# Nanobody design against a LAGLIDADG homing endonuclease domain protein

The target is a homing endonuclease LAGLIDADG domain-containing protein from Candidatus Magasanikbacteria.

Target sequence: MVSCETKKSNLELSDEFVAGVISVCGTFFHTSTARTEQFGFQIKLPSENEVLLSKIRDAIGLKNRIHLVSSAKTRYVILTVRSRSDLKSKIIPFIDDRICGHKLKSYLNWKRLLIKSSAQHTI

Starting nanobody (VHH), numbered sequentially along the chain: QVQLQESGGGLVQPGGSLRLSCAASGSPLSLSYNGWYRQPPGKQREWVATILRSGLTLYADSVKGRFAISRDNAKNTVYLQMNDLKPEDTAVYYCNAYRNRRNSWGQGTQVTVSS

The predicted pose of the binder on its target:
């Protein structure tokens, strides 16, 4: 099988393939300060994977920019999603019945917190 | 490949309720995840609610607690129950089905909340 970059009309990545990459390489992050909460999803890969990451973005239905970042001796490509609406309307629907492996527990906790945070109201 | 048709929009007073329906043909909705979006006057289309294949429901913060999405697989129909409507909910409402990297959209139904 040729690489994704060299095959002009190669097949779209399957949803299961994309879910596999997310299950290993994806990060579901939550940061909380006194009065702010931020939720996000990120995939960070070596920069040689820019085409692969763009296909993953497209398979999920995202339009976010892919950023090139340098760190010490390594260059990375990064896809980050922080929009609460995109997390709920794109990320969760894509991965919820497909995620497996060591990220499953962190994903479930992250999802629980994200869903509960939108129900928080002050009296 | 799936065809979607919204109905149930109209004019309602603030605090009122409406139930939107989205009938699908050509493909079972159970094979997709389904959502409602809305486009307020002069603004971009925004996400409102989603129901997953598993039946899990998710809502935009602005409508949570007031709106309820549901699906009847036997009727191949998705619903949006809208309660405690506010002027800010005025928009054209579109239903959506996503499967195989393709979005299917209905034609939209107008909801106007005005005293």
């Amino acid at each position: 099988m040729v690489s994704c970059e060299t095959k002009k009309s190669n097949l779209e990545l399957s949803d299961e393939f994309v879910a596999g990459v997310i299950s290993v390489c994806g990060t579901f992050f939550h940061t909380s300060t006194a009065r702010t909460e931020q939720f996000g999803f990120q995939i960070k890969l070596p920069s040689e994977n820019e085409v692969l990451l763009s296909k993953i973005r497209d398979a999920i239905g995202l339009k976010n920019r892919i950023h090139l970042v340098s760190s010490a001796k390594t260059r990375y490509v990064i896809l980050t999603v922080r929009s609460r609406s995109d997390l709920k309307s794109k990320i969760i629907p894509f991965i919820d019945d497909r995620i497996c492996g060591h990220k499953l527990k962190s994903y479930l906790n992250w999802k629980r917190l994200l869903i509960k945070s939108s129900a928080q109201h002050t009296i | 490949q799936v065809q979607l048709q919204e109905s149930g929009g109209g004019l309602v007073q603030p605090g009122g309720s409406l139930r939107l329906s989205c009938a699908a043909s050509g493909s079972p909705l159970s094979l997709s995840y389904n959502g409602w979006y809305r486009q307020p006057p002069g603004k971009q289309r925004e996400w409102v609610a989603t129901i997953l294949r598993s039946g899990l429901t998710l809502y935009a913060d602005s409508v949570k607690g007031r709106f309820a999405i549901s699906r009847d697989n036997a009727k191949n129909t998705v619903y949006l129950q809208m309660n405690d409507l506010k002027p800010e909910d005025t928009a054209v409402y579109y239903c959506n089905a996503y499967r195989n990297r393709r979005n299917s959209w209905g034609q939209g139904t107008q909801v106007t909340v005005s005293s």

All structures and binding outcomes here are computed predictions, untested by experiment.

## CDR1 and CDR2

The first mutant changes Leu31 to Glu in the binder's CDR1, and it is predicted to bind about as well as the starting design. Neither side chain makes a lasting contact with the target, which probably explains why trading a hydrocarbon for a charge matters so little. The starting sequence remains the working design.

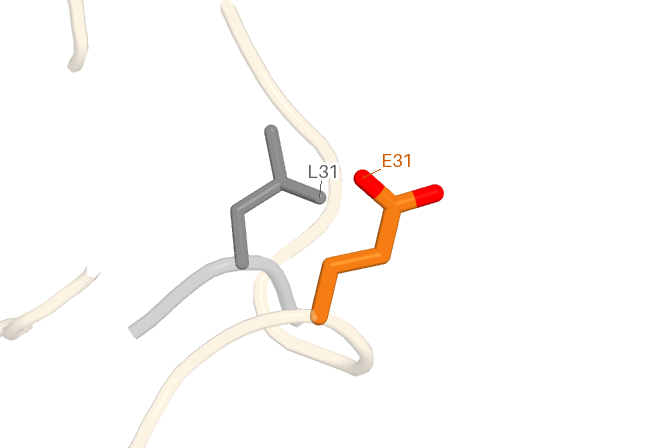
Leu31 to Glu, with the old side chain gray and the new one orange; target residues, blue in close-ups, are too distant to appear here. Only one of the repeated predictions is pictured each time, with dashes for its possible hydrogen bonds; only those that persist from model to model count as bonds in the text.

Changing Leu58 to Met in CDR2 should weaken binding. Leu58 rests against target Lys88, Ile92 and Ile115, and Met keeps these neighbours while also reaching Pro93. Elsewhere, salt bridges disappear between binder Asp61 and target Lys88 and between binder Arg101 and target Glu12. The longer, more flexible chain may seat the binder less well, and Leu stays.

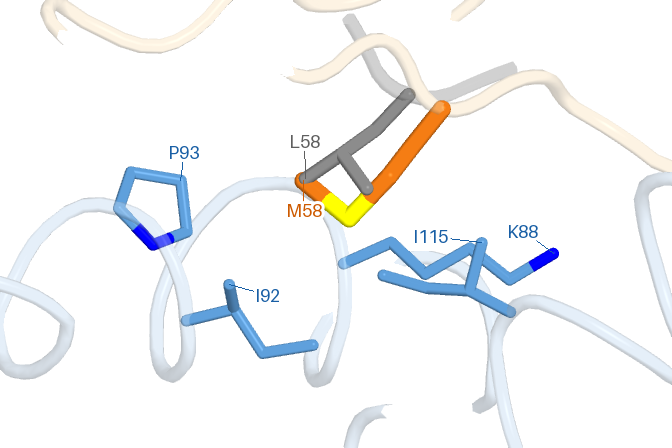
Leu58 to Met, with target Lys88, Ile92, Pro93 and Ile115.

With Leu56 to Asp in CDR2, the modelled interaction is essentially unaffected. Leu56 only grazes target Lys111, whereas Asp forms a salt bridge with it but also lies near the like charge of target Asp96. Binder Leu52 gains packing on target Ile92, and binder Asp61 loses its bridge to target Arg84. The gains and costs plausibly cancel, and the edit is dropped.

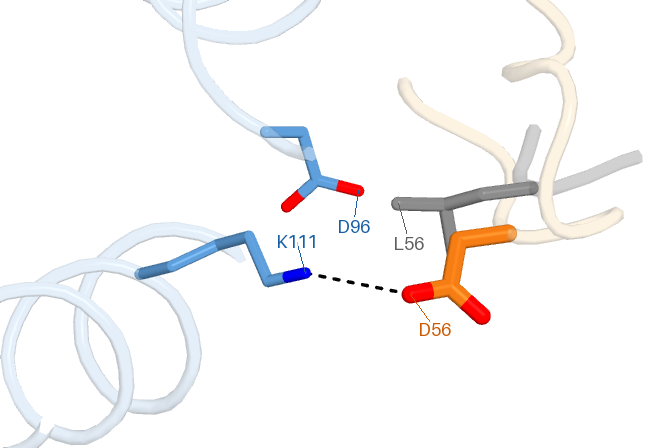
Leu56 to Asp, with target Asp96 and Lys111.

If Leu58 to Tyr is engineered into the binder, the target is expected to find it a far looser partner. The ring lies against target Lys88 and Ile115 and hydrogen bonds to the Lys88 backbone, but Leu's contact with Ile92 is gone. Binder Tyr59 loses its backbone hydrogen bond to target Lys88, and binder Asp61 its bridges to target Arg84 and Lys88. Although binder Leu52 picks up target Ile92, the ring seems too bulky to fit without displacing its neighbours. Leu is retained.

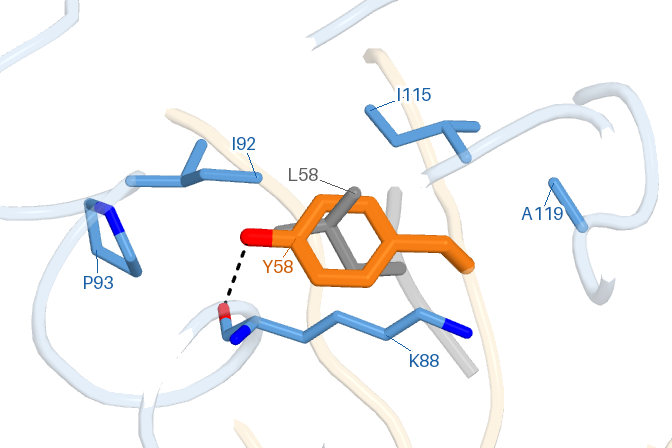
Leu58 to Tyr, with target Lys88, Ile92, Pro93, Ile115 and Ala119.

For Thr57 to Leu in CDR2, the predicted effect on binding is favorable. Neither residue holds a contact with the target, but binder Leu56 now packs against target Ile115, and framework Lys64 gains a hydrogen bond to the backbone of target Ser117. The benefit looks indirect, perhaps through a shift in how this stretch of the binder sits. Leu57 joins the working design.

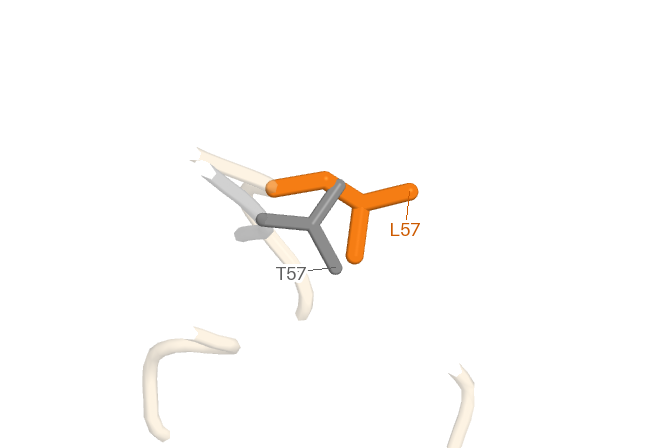
Thr57 to Leu, with no target residue near enough to draw.

Against this working design, the Tyr59 to Trp mutant is computed to bind worse. This CDR2 position hydrogen bonds to target Lys88 through its backbone, and Trp preserves that bond. However, the link from binder Lys64 to target Ser117 is lost, suggesting that the larger ring disturbs the nearby framework. Tyr stays.

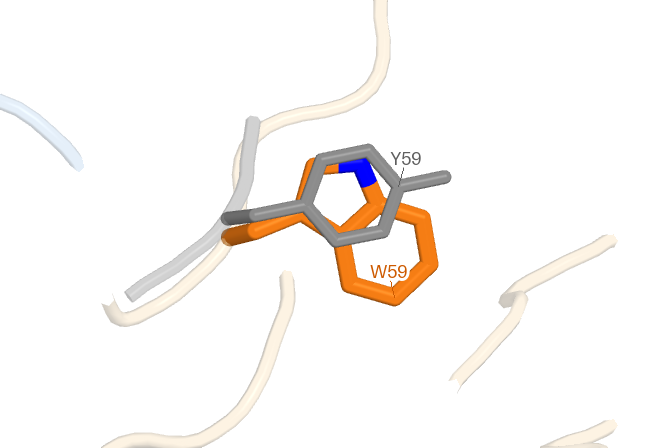
Tyr59 to Trp, with no target residue within drawing range.

## CDR3 and the CDR2 face

Next to the working design, the Tyr98 to Lys mutant in CDR3 is predicted to bind better. Tyr98 hydrogen bonds to the backbone of target Ala59 in the starting model, but by now only brushes that residue. Lys just reaches target Ile60, so the contacts do not explain the gain. Lys98 is carried forward alongside Leu57.

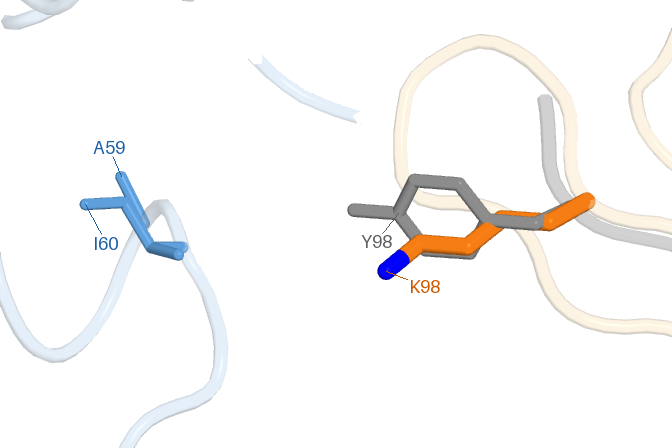
Tyr98 to Lys, with target Ala59 and Ile60.

Changing Leu52 to Ile in CDR2 should make little difference to binding. Both isomers lie against target Pro93 and Asp96, so this spot appears to accept either branching pattern. Binder Arg101 stops packing against target Asp15 at no evident cost. The working design keeps Leu.

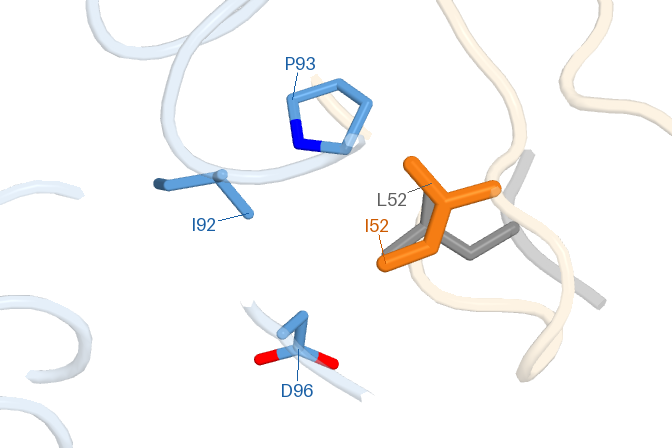
Leu52 to Ile, with target Ile92, Pro93 and Asp96.

When Tyr59 to Trp is made in the binder that now carries Lys98, the modelled interaction suffers. The backbone bond to target Lys88 again survives, and binder Lys64 again lets go of target Ser117. Binder Arg101 also loses its packing on target Asp15. The repeat supports the idea that Trp unsettles its surroundings, and the edit is dropped.

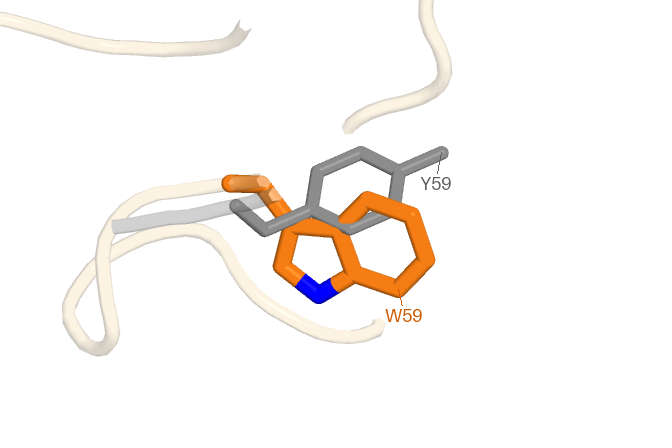
Tyr59 to Trp, with no target residue close enough to show.

With Tyr59 to His built into the binder, the target is expected to find it much the same partner. The backbone bond to target Lys88 persists and nothing else changes. A smaller ring apparently fits where the bulkier Trp does not, but it offers no advantage, so Tyr remains.

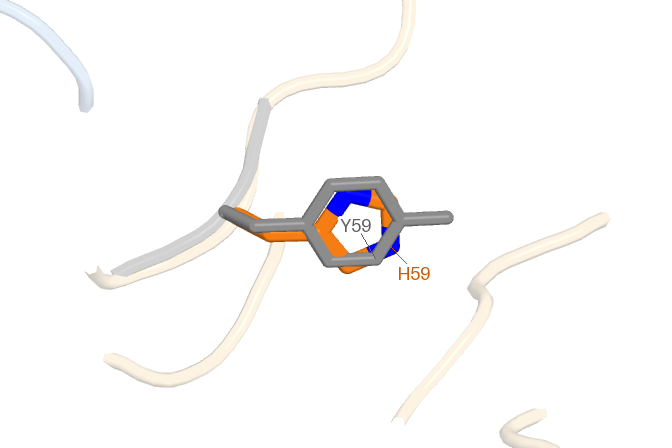
Tyr59 to His, with no target residue near enough to include.

## The CDR3 edge

For binder Lys98 to Arg, the predicted effect is neutral. Arg exchanges a glancing contact with target Ile60 for a hydrogen bond to the backbone of target Ala59, while binder Arg101 loses its packing on target Asp15. The two long, positive side chains seem interchangeable here, and Lys is kept.

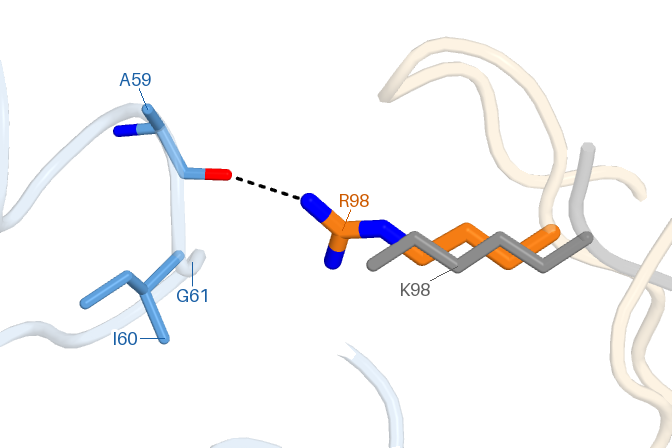
Lys98 to Arg, with target Ala59, Ile60 and Gly61.

Compared with the working design, the Lys98 to Trp mutant is computed to bind worse. The indole settles against target Gly61, where Lys only skims Ile60. Binder Arg101 loses its packing on target Asp15, but that also happens with the harmless Arg98. Taken together, Tyr, Lys, Arg and Trp suggest that position 98 prefers a flexible positive side chain to an aromatic one. Lys stays.

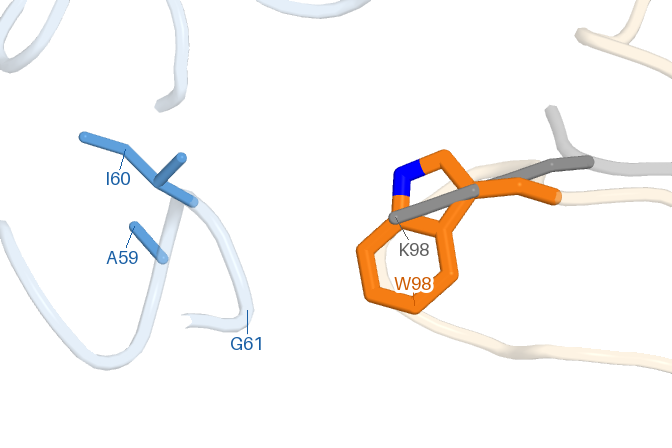
Lys98 to Trp, with target Ala59, Ile60 and Gly61.

Next to the working design, the Asn103 to Asp mutant is predicted to bind about equally well. Neither residue at this CDR3 position engages the target consistently, so the added charge probably has little to act on. The edit is not kept.

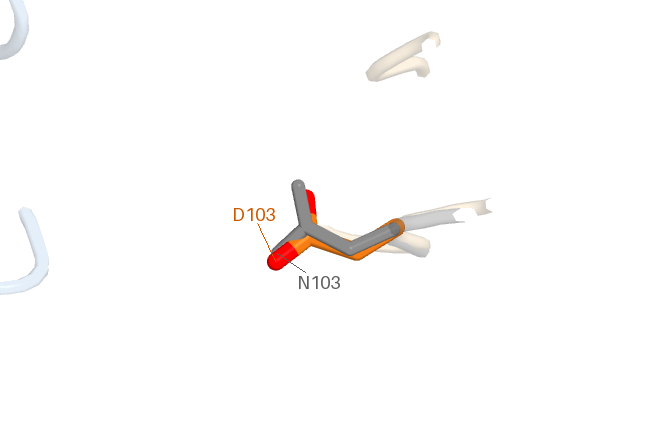
Asn103 to Asp, with no target residue close enough to draw.

Changing binder Arg101 to Lys should leave binding about the same. Lys retains the salt bridge with target Asp15 and the hydrogen bond to the backbone of target Leu13, but gives up Arg's packing on Asp15 and Ala59. The charge and the hydrogen bond therefore seem to matter more than the packing. Arg remains.

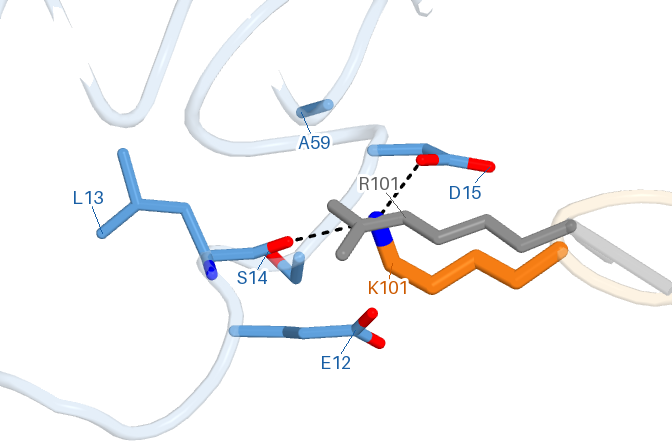
Arg101 to Lys, with target Glu12, Leu13, Ser14, Asp15 and Ala59.

## Around target Ile92 and Pro93

With binder Leu58 to Glu, the predicted interaction suffers severely. Leu58 covers target Ile92 and Ile115, whereas the mutant cannot be placed reliably on the target, so its contacts are unknown. A likely cause is the cost of burying a carboxylate against hydrophobic side chains. The edit is discarded.

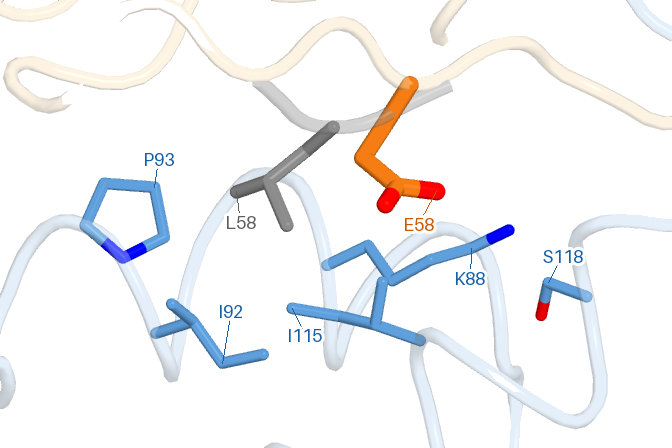
Leu58 to Glu, with target Lys88, Ile92, Pro93, Ile115 and Ser118.

If Tyr33 to His is engineered into CDR1, the target is expected to find the binder a tighter partner. His keeps Tyr's ring packing on target Pro93 and adds a hydrogen bond to that residue's backbone. The new bond plausibly outweighs a lost contact between binder Asp61 and target Ala119. His33 enters the working design.

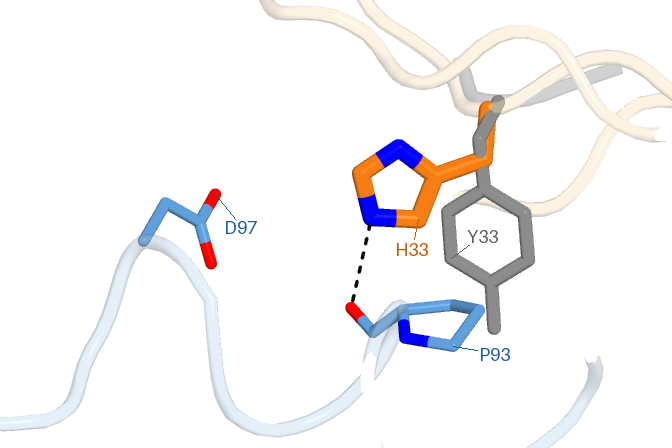
Tyr33 to His, with target Pro93 and Asp97.

For binder Leu52 to Gly, the predicted effect is unfavorable. Removing the side chain ends its packing on target Pro93 and Asp96. Binder His33 also loses its hydrogen bond to target Pro93, and binder Leu56 comes away from target Lys111 and Ile115. In exchange, binder Thr50 meets target Pro93, and binder Arg53 bonds to the target backbone at Pro93 and Phe94. The loop appears to rearrange around the gap without making up for it, and Leu stays.

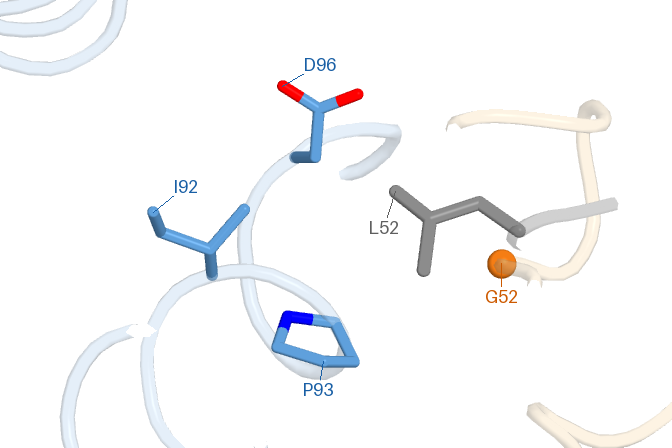
Leu52 to Gly, with target Ile92, Pro93 and Asp96.

## The whole interface

The best design combines Tyr33 to His, Thr57 to Leu and Tyr98 to Lys. It is predicted to bind far better than the starting nanobody, and its interface is modelled with confidence.

Final sequence: QVQLQESGGGLVQPGGSLRLSCAASGSPLSLSHNGWYRQPPGKQREWVATILRSGLLLYADSVKGRFAISRDNAKNTVYLQMNDLKPEDTAVYYCNAKRNRRNSWGQGTQVTVSS

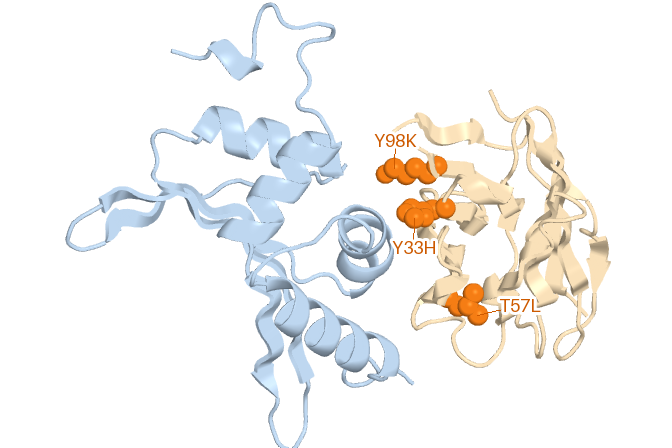
The final complex, with the target pale blue, the binder pale orange and the side chains that differ from the start as orange spheres.

The predictions favor branched aliphatic side chains in CDR2 over the target's Ile92, Pro93 and Ile115. Binder position 58 is the most demanding of those tried, with Leu ahead of Met and far ahead of Tyr or Glu. Position 52 takes Leu or Ile, and Leu at 57 seems to help indirectly. In CDR1, His33 is favored over Tyr, probably because it both packs against target Pro93 and bonds to its backbone.

Around this patch, the models pair complementary charges: binder Asp61 with target Arg84 and Lys88, binder Arg53 with target Asp97, and binder Arg101 with target Glu12 and Asp15. Lys also serves at 101, and either Lys or Arg suits 98. In the framework, Trp47 covers target Ser85, Lys88 and Ser89, and Lys64 bonds to the target backbone at Ile115 and Ser117. Binder positions 47, 53, 61 and 64 are never edited, so their roles rest on modelled contacts alone.

The predictions argue against an aromatic ring or an acid at binder position 58, Gly at 52, and Trp at 59 or 98, and they show nothing to gain from the acidic residues tried at 31, 56 and 103.